Scientist: The target is a bacterial TfoX N-terminal domain-containing protein: MSSDPGFLEYVLDQLAMGPELEHKRLFGEYGLWLDGRIVALVCDDQLLVKPTDAGRELLGGAPPEVPPYPEARGWLLVEDLDDGEALRRLLRGTAAALPVAKGRKTRR

The starting antibody Fv, numbered sequentially along its heavy (H:) and light (L:) chains, is: VH: QVQLVQSGAEVKKPGASVKVSCKASGYTFTKDFMHWVRQAPGQGLEWMGYIDPENGETKYNEKFRGKATMTSDTSASTAYMELSSLRSDDTAVYYCARSYRIHPGLSYWGQGTTVTVSS VL: DIVMTQSPSTLSASVGDRVTITCKASQDVDDLFAWYQQKPGKAPKLLISDVDKLESGVPSRFSGSGSGTEFTLTISSLQPDDFATYFCQQGYDEPLTFGQGTKLEIK

Structure prediction before any mutation:
């Protein structure tokens, strides 16, 4: 089941990061990029953040982990989408924990 | 177990059309994307595009826009790819292949359908 | 289009050898990257997804590594069943593109 475009819009509105956060349709779902790295997916009307120790700590240490597709490693499920500042800290903290992308243009 | 079974080999004359079928089993047909990939004799792999069987939405590699038409029949769990105005350089093996919606890997492939275009 | 360039185009090796195949993307493809094996007359088979995730049933002598623009497939101890053509593939941007292939031949 593809994610509802209205859910993506809600997530983007809560994040309020403007052009800093790029989003792109990945087949029937959505990817979110920060600093040239994928940091989150919007799958099945859920916000899934790429697993890092920093992200786990920002989500209280043991957030639920949900695979974005069968057989995948679990990604961090964000259950509270109503705190935009916490969401921004989470995505920025995740991006800071990932290798910096080189030679790539951000996707829209 | 996931299985993709394609229609048999075709021999066509230039200017004709061909419609290749790909019948899926072992998974929910509408949950995953169906891709088509071309391999000309002795050549590498070329991605042609995909169809989302849930809603019929298609994406084409621009090289094949107007040449290929992808459709599906959800009641038959079957994807189709039609090639029009065939030329001799359309001679190739055509594969269907499945991906998960977010995952770029083509996890299961049909056996391939050889299309030969000759006068 | 993102160009995927494999090297070498042909590799001759003996059973038991450690072999390495590389793939360079013309731009960063994140970890949206896969390796395939194809034997003559057969469909390609997905070996590795997400750069380094071995697909079910793939022998552990296969491994993948790399990030961004440069990726490597390694076979730690070549077996007779491993003589085939290998393709890399990016799934970051449409059109999805494959490398030109590396033919692994018995020496």
């Amino acid at each position: 089941m593809s994610s509802d475009p209205g859910f993506l819009e809600y997530v983007l509105d809560q994040l309020a990061m403007g052009p800093e956060l790029e989003h792109k349709r990945l087949f029937g779902e959505y990817g979110l990029w920060l600093d040239g790295r994928i940091v989150a997916l919007v799958c099945d009307d859920q916000l899934l953040v790429k697993p890092t120790d920093a992200g786990r700590e920002l989500l209280g240490g043991a957030p639920p982990e949900v695979p974005p597709y069968p057989e995948a490693r679990g990604w961090l499920l964000v259950e509270d989408l109503d705190d935009g500042e916490a969401l921004r800290r989470l995505l920025r903290g995740t991006a800071a924990a990932l290798p910096v992308a080189k030679g790539r243009k951000t996707r829209r | 177990q996931v299985q993709l079974v394609q229609s048999g080999a075709e021999v066509k004359k230039p200017g004709a059309s061909v419609k290749v079928s790909c019948k899926a089993s072992g998974y929910t047909f509408t949950k995953d994307f169906m891709h088509w990939v071309r391999q000309a004799p002795g050549q590498g792999l070329e991605w042609m595009g995909y169809i989302d069987p849930e809603n019929g939405e298609t994406k084409y590699n621009e090289k094949f826009r107007g040449k290929a038409t992808m459709t599906s029949d959800t009641s038959a769990s079957t994807a189709y790819m039609e090639l029009s105005s065939l030329r001799s350089d359309d001679t190739a093996v055509y594969y269907c292949a499945r991906s998960y919606r977010i995952h770029p890997g083509l996890s299961y492939w049909g056996q391939g359908t050889t299309v030969t275009v000759s006068s | 289009d993102i160009v995927m360039t494999q090297s070498p185009s042909t590799l001759s090796a003996s059973v038991g050898d450690r072999v390495t195949i590389t793939c360079k993307a013309s731009q960063d493809v994140d970890d949206l990257f896969a390796w395939y094996q194809q034997k003559p007359g057969k469909a390609p088979k997905l070996l590795i997804s997400d750069v380094d995730k071995l697909e079910s049933g793939v022998p552990s002598r296969f491994s993948g590594s790399g990030s961004g623009t440069e990726f490597t497939l390694t076979i730690s101890s070549l077996q007779p069943d491993d003589f085939a053509t290998y393709f890399c593939q990016q799934g970051y941007d449409e059109p999805l593109t494959f490398g030109q292939g590396t033919k692994l031949e018995i020496k």

All structures and binding outcomes here are computer predictions, not measurements.

The first round changes H:Tyr100, which rests against target Tyr69 and Pro70, to Ala. Can this variant out-bind the starting design?

Colleague: No, it is predicted to fall far short, so the start remains the working design. No reliable binding pose emerges. Alanine is probably too short to cover the surface that the tyrosine reaches.

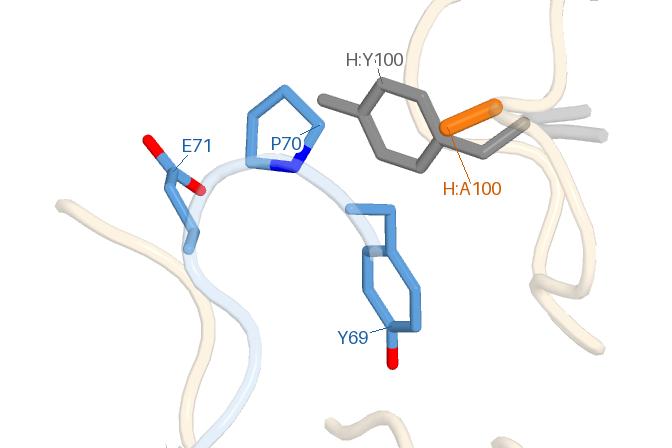
H:Tyr100 to Ala beside target Tyr69, Pro70 and Glu71, with the old side chain gray, the new one orange and target residues blue. Here and below, any dashes link polar atoms that lie close in one sampled model; the description keeps to bonds found in a majority of the models.

Scientist: Take L:Val29 to Tyr with L:Asp30 to Tyr. The valine has no lasting target contact, while the aspartate touches target Ile38 and forms salt bridges with Lys50 and Arg104. How would you categorise the pair?

Colleague: Affinity-neutral in the prediction, so neither is kept. L:Tyr29 finds no steady partner, and L:Tyr30 lies against target Trp33 and Gly36. The new aromatic packing may offset the lost salt bridges.

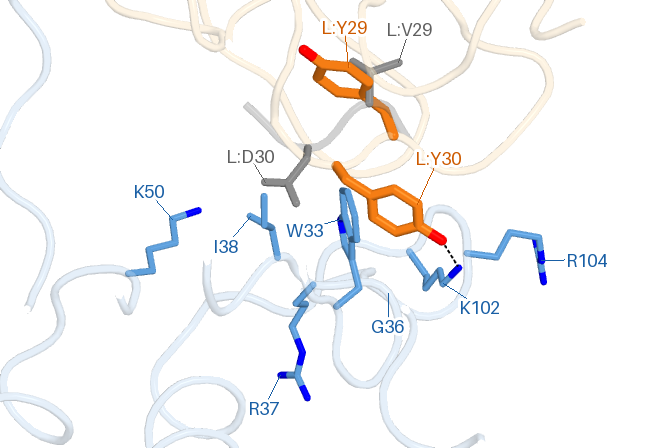
L:Val29 to Tyr and L:Asp30 to Tyr, near target Trp33, Gly36, Ile38, Lys50 and Arg104.

Scientist: L:Glu55 sits near another negative charge, target Glu71. Would L:Glu55 to Arg make a stronger or a weaker candidate?

Colleague: Neither; the predictions make it equivalent, and the glutamate stays. Arginine offers the complementary charge but only grazes target Glu71, so this position may be too peripheral to matter.

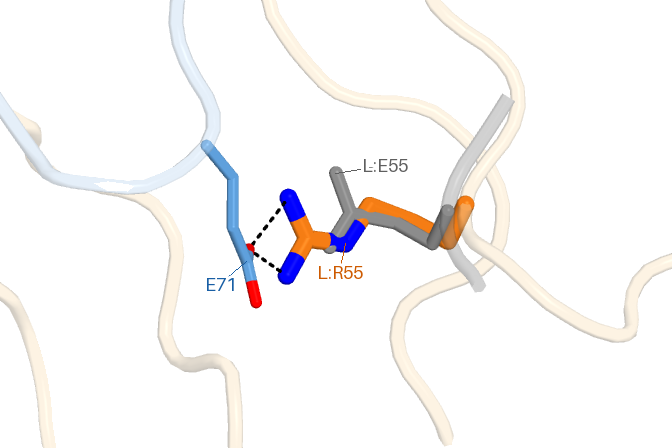
L:Glu55 to Arg, with target Glu71.

Scientist: H:Arg101 hydrogen-bonds to target Ser2. L:Tyr92 contacts target Trp33, Arg104 and Arg107, and its backbone bonds to Lys24. Is H:Arg101 to Gly with L:Tyr92 to His expected to enhance or reduce affinity?

Colleague: It is expected to reduce it sharply, and both are dropped. The pose becomes too uncertain to assign contacts. Glycine may loosen CDR-H3, and histidine offers less packing surface, but their effects can't be separated.

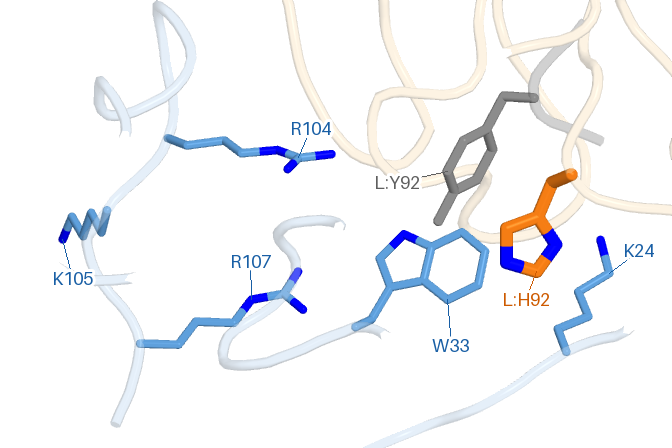
L:Tyr92 to His, among target Lys24, Trp33, Arg104 and Arg107.

Scientist: H:Tyr50 leans on target Phe27, and L:Asp93 forms a salt bridge with target Lys24. What are H:Tyr50 to Trp and L:Asp93 to Thr together likely to do to binding?

Colleague: Likely nothing, as modelled, so the working design stands. Each new residue only brushes the old one's partner. Meanwhile L:Glu94 gains contact with target Phe27, which may partly compensate.

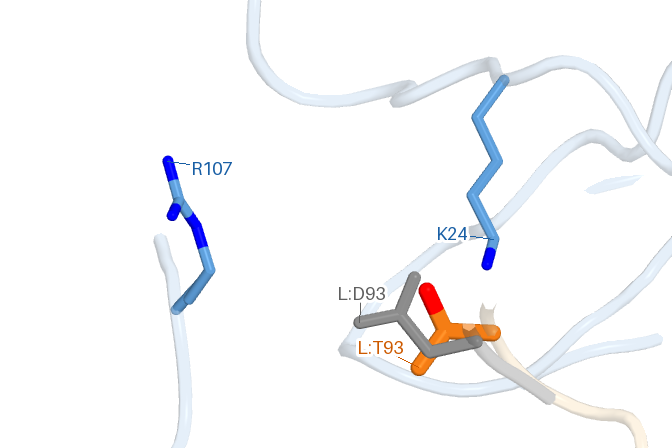
L:Asp93 to Thr, near target Lys24 and Arg107.

Scientist: In CDR-H3, H:His103 both hydrogen-bonds to target Tyr69 and packs against it. Can H:His103 to Asn out-bind the working design?

Colleague: Yes, it is predicted to, and this becomes the working design. Asparagine keeps both interactions with target Tyr69, so the contacts don't explain the gain. Its smaller amide might make the hydrogen bond with less strain.

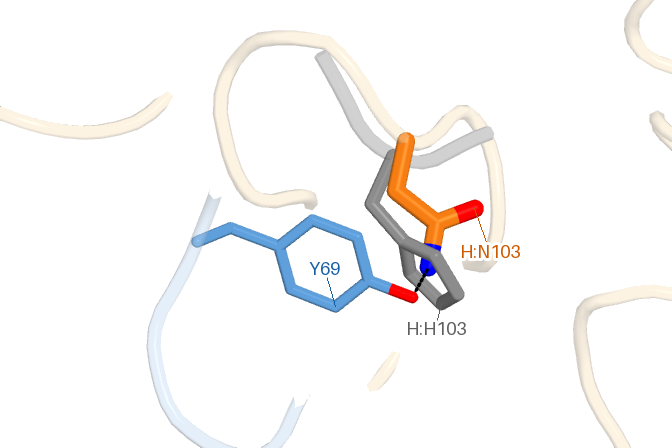
H:His103 to Asn, beside target Tyr69.

Scientist: Now pair H:Tyr100 to Ile with L:Leu96 to Ile. The tyrosine covers target Tyr69 and Pro70, and the leucine meets target Phe27. Is that affinity-enhancing, reducing or neutral?

Colleague: Strongly affinity-reducing, by the prediction, and neither is carried forward. There is no dependable pose to inspect. Isoleucine may lack the reach needed at H:100, as alanine seems to, though the light-chain mutation could also contribute.

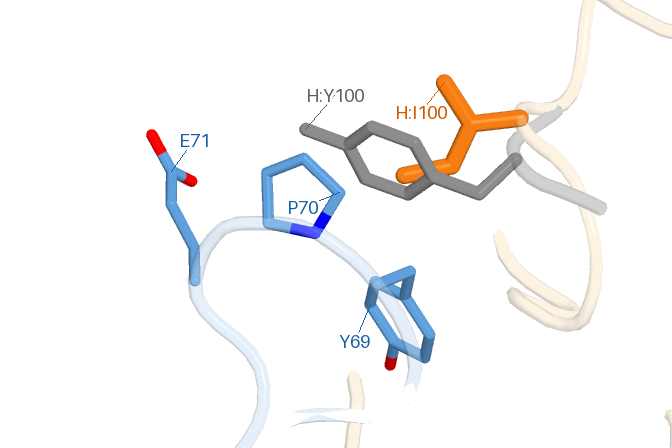
H:Tyr100 to Ile, with target Tyr69, Pro70 and Glu71.

Scientist: L:Asp30 now hydrogen-bonds to target Trp33 and to the backbone of Ile38, a residue it also packs against. Would L:Asp30 to Pro be a stronger or a weaker candidate?

Colleague: Weaker, it seems from the prediction, so the aspartate stays. Proline only skims target Trp33 and Gly36, the pose shifts, and L:Asp28 and L:Tyr92 lose their packing against target Arg104. Since tyrosine is tolerated here in the earlier pair, lost charge alone is an unlikely cause. Proline may distort CDR-L1 while offering little packing in return.

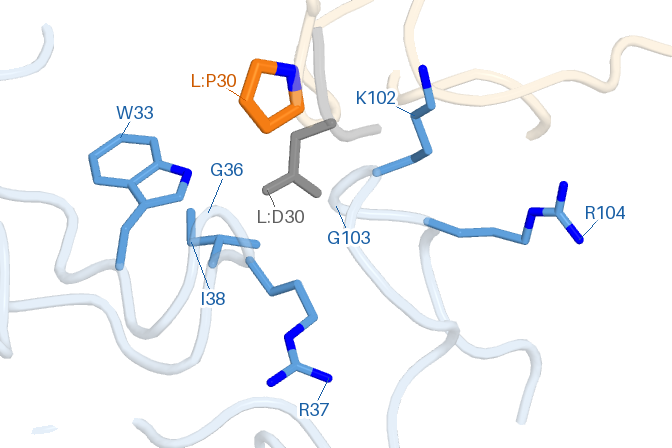
L:Asp30 to Pro, near target Trp33, Gly36, Ile38 and Arg104.

Scientist: L:Asp31 makes a salt bridge with target Lys50, and L:Pro95 has no consistent target contact. Is L:Asp31 to Ile with L:Pro95 to Ala expected to be enhancing or reducing?

Colleague: Expected to be greatly enhancing, and both join the working design. L:Ile31 nestles against target Ile38 and Trp75, while L:Ala95 just reaches target Phe27. Nearby, L:Glu94 gains packing against target Arg25, L:Gln27 meets target Lys105, and L:Tyr92 bonds to target Lys24 through its side chain instead of its backbone.

Covering a hydrophobic patch may be worth more than a salt bridge that competes with water, and removing proline may let CDR-L3 settle closer. The credit belongs to the pair, since neither is tried alone.

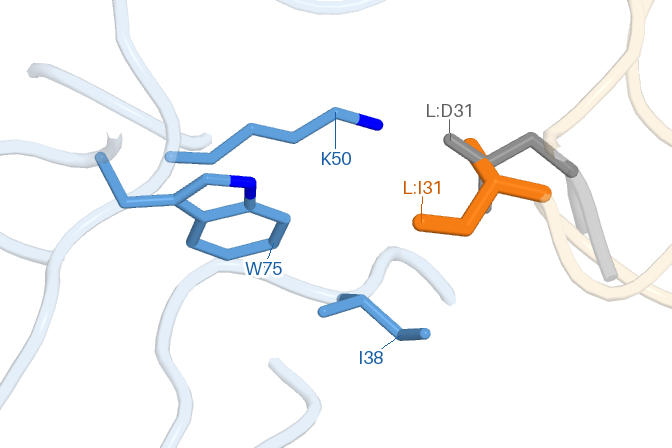
L:Asp31 to Ile, with target Ile38, Lys50 and Trp75.

Scientist: L:Lys53 makes only glancing contact with target Tyr69, Glu71 and Arg73. What's L:Lys53 to Asn likely to do?

Colleague: Likely nothing to predicted binding, and it isn't kept. Asparagine hydrogen-bonds to the backbone of target Glu71, while L:Gln27 loses target Lys105. A bond at the rim may simply replace one with water.

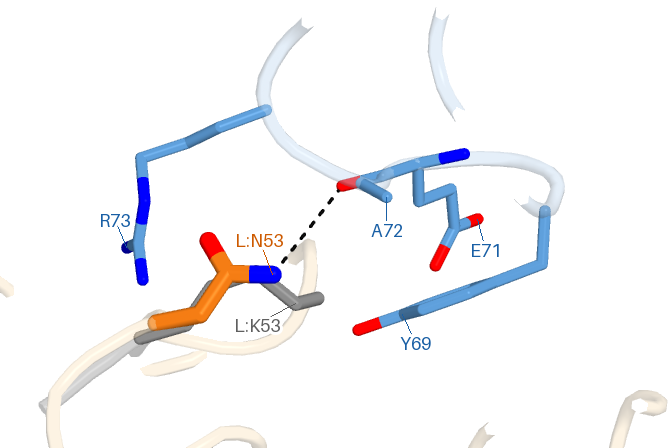
L:Lys53 to Asn, near target Tyr69, Glu71, Ala72 and Arg73.

Scientist: This round combines H:Tyr50 to Phe with H:Tyr100 to Arg. The first tyrosine touches target Phe27, the second target Tyr69 and Pro70. Can the variant out-bind the working design?

Colleague: No, the computed result is a tie, so both tyrosines stay. H:Phe50 still meets target Phe27. H:Arg100 keeps the packing against target Tyr69 and Pro70 and adds a salt bridge with Glu71, although L:Asp50 loses its hydrogen bond to target Tyr69. This suggests that H:100 needs a long side chain with a flat end, which tyrosine and arginine have but alanine and isoleucine lack.

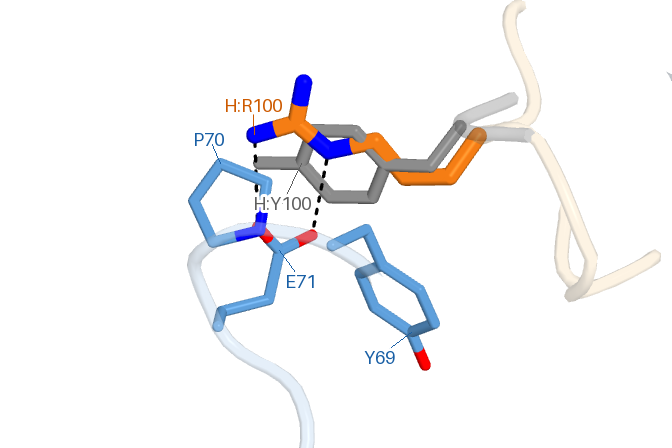
H:Tyr100 to Arg, beside target Tyr69, Pro70 and Glu71.

Scientist: H:Ile102 sits among target Leu26, Glu29, Leu41, Cys43, Pro68 and Tyr69, with a backbone-to-backbone hydrogen bond to Phe27. How would you categorise H:Ile102 to Gly?

Colleague: Affinity-neutral, as modelled, and isoleucine remains. Glycine gives up the side-chain packing but bonds to the backbones of both target Leu26 and Phe27. L:Ser49 and L:Asp50 gain contacts with target Tyr69, and L:Asp52 with target Arg73. The added backbone pairing and these adjustments may make up for the missing side chain.

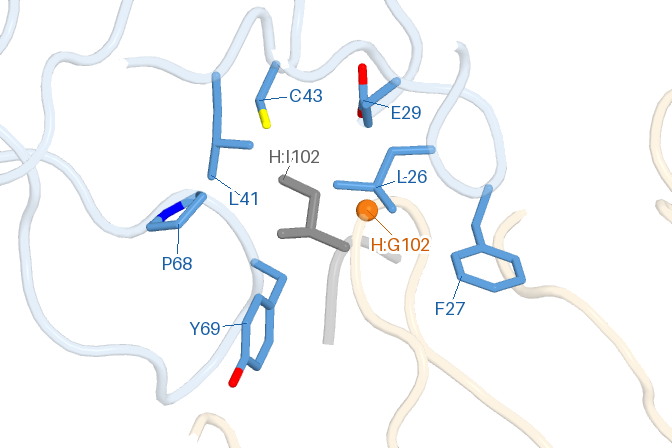
H:Ile102 to Gly, among target Leu26, Phe27, Leu41, Cys43 and Tyr69.

Scientist: H:His35 lightly contacts target Phe27, and H:Arg101 now only brushes target Met1, Ser2, Phe27, Glu29 and Tyr69. Would H:His35 to Met with H:Arg101 to Tyr be stronger or weaker?

Colleague: Much weaker in the prediction, so both are discarded. H:Met35 presses against target Phe27, and H:Tyr101 against target Ser2, Gly28 and Glu29. However, H:Ile102 loses target Tyr69, and L:Asp30 loses packing against target Arg37. These changes don't clearly explain so large a drop. Both variants replacing H:Arg101 fare badly, hinting that it supports the loop, but each carries a second mutation.

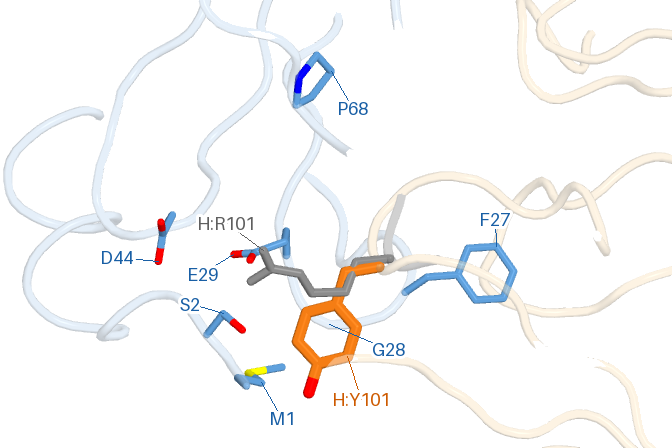
H:Arg101 to Tyr, near target Ser2, Phe27, Gly28 and Glu29.

Scientist: L:Glu94 lies along target Arg25, Leu26 and Phe27, with a salt bridge to the arginine and a hydrogen bond to the phenylalanine's backbone. Is L:Glu94 to Trp expected to enhance or reduce affinity?

Colleague: Expected to reduce it heavily, so the glutamate stays. Tryptophan contacts target Arg107 instead. H:Ile102 also loses its backbone bond to target Phe27, and L:Tyr92 its bond to target Lys24. The bulky, neutral ring probably cannot stand in for a carboxylate that both pairs with a charge and accepts a hydrogen bond.

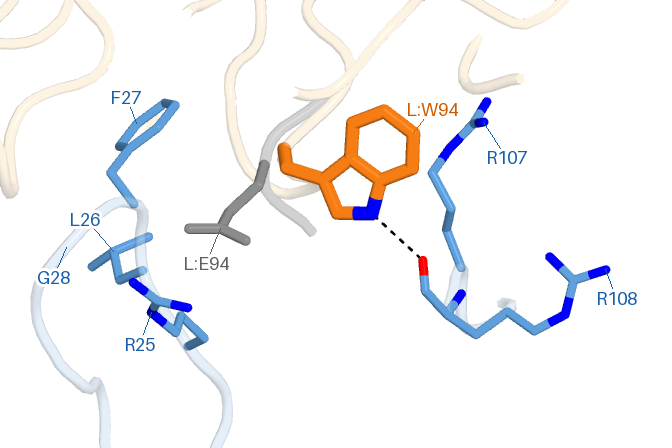
L:Glu94 to Trp, with target Arg25, Leu26, Phe27 and Arg107.

Scientist: H:Ile102 occupies the site around target Leu26, Leu41 and Tyr69, while L:Lys53 skims target Tyr69, Glu71 and Arg73. What are H:Ile102 to Leu and L:Lys53 to Asn likely to do together?

Colleague: Likely nothing to computed affinity, and neither is adopted. H:Leu102 keeps the packing except against target Tyr69, and bonds to the backbones of target Leu26 and Phe27. L:Asn53 makes only faint contact with target Glu71, Ala72 and Arg73. As with glycine, the backbone at H:102 seems to matter more than the exact side chain.

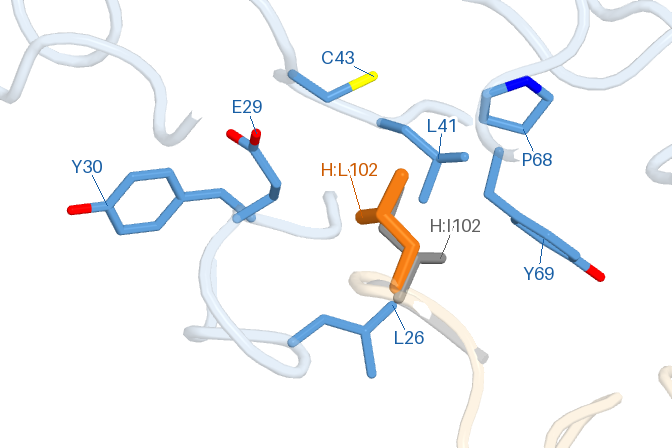
H:Ile102 to Leu, among target Leu26, Glu29, Leu41, Cys43 and Pro68.

Scientist: Which design comes out best overall?

Colleague: The one carrying H:His103 to Asn, L:Asp31 to Ile and L:Pro95 to Ala. It has a confidently modelled interface and is predicted to bind far better than the start: VH: QVQLVQSGAEVKKPGASVKVSCKASGYTFTKDFMHWVRQAPGQGLEWMGYIDPENGETKYNEKFRGKATMTSDTSASTAYMELSSLRSDDTAVYYCARSYRINPGLSYWGQGTTVTVSS VL: DIVMTQSPSTLSASVGDRVTITCKASQDVDILFAWYQQKPGKAPKLLISDVDKLESGVPSRFSGSGSGTEFTLTISSLQPDDFATYFCQQGYDEALTFGQGTKLEIK

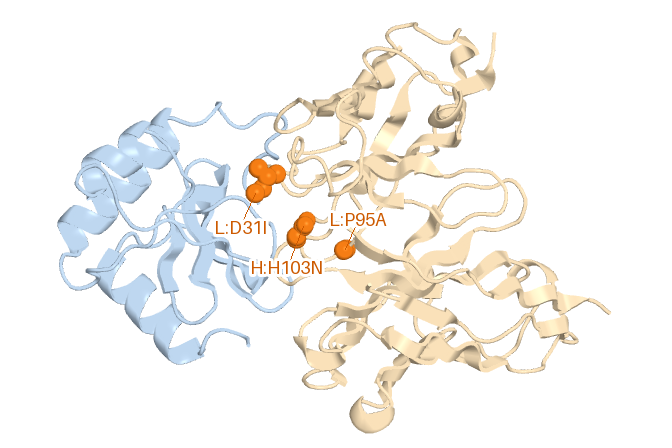
The whole final complex, with the target pale blue, the binder pale orange and the side chains that differ from the start as orange spheres.

Scientist: So what does this target want from a binder?

Colleague: The predictions favor a hold on three areas. Along target Lys24 to Phe27, they favor glutamate at L:94, paired with target Arg25, and backbone hydrogen bonding from H:102, where isoleucine, leucine and glycine all serve. H:Phe33, H:Tyr50, H:Pro104 and L:Leu96 surround target Phe27 with aromatic and nonpolar surface.

At target Tyr69 and Pro70, they favor a long, flat-ended side chain at H:100 and a small amide at H:103. At target Ile38 and Trp75, they favor hydrophobic isoleucine at L:31, in combination with alanine at L:95 over in CDR-L3.

They argue against shortening H:100, proline at L:30 and tryptophan at L:94, and more tentatively against replacing H:Arg101. The charge and hydrogen-bond adjustments tried at L:53 and L:55 bring no predicted benefit.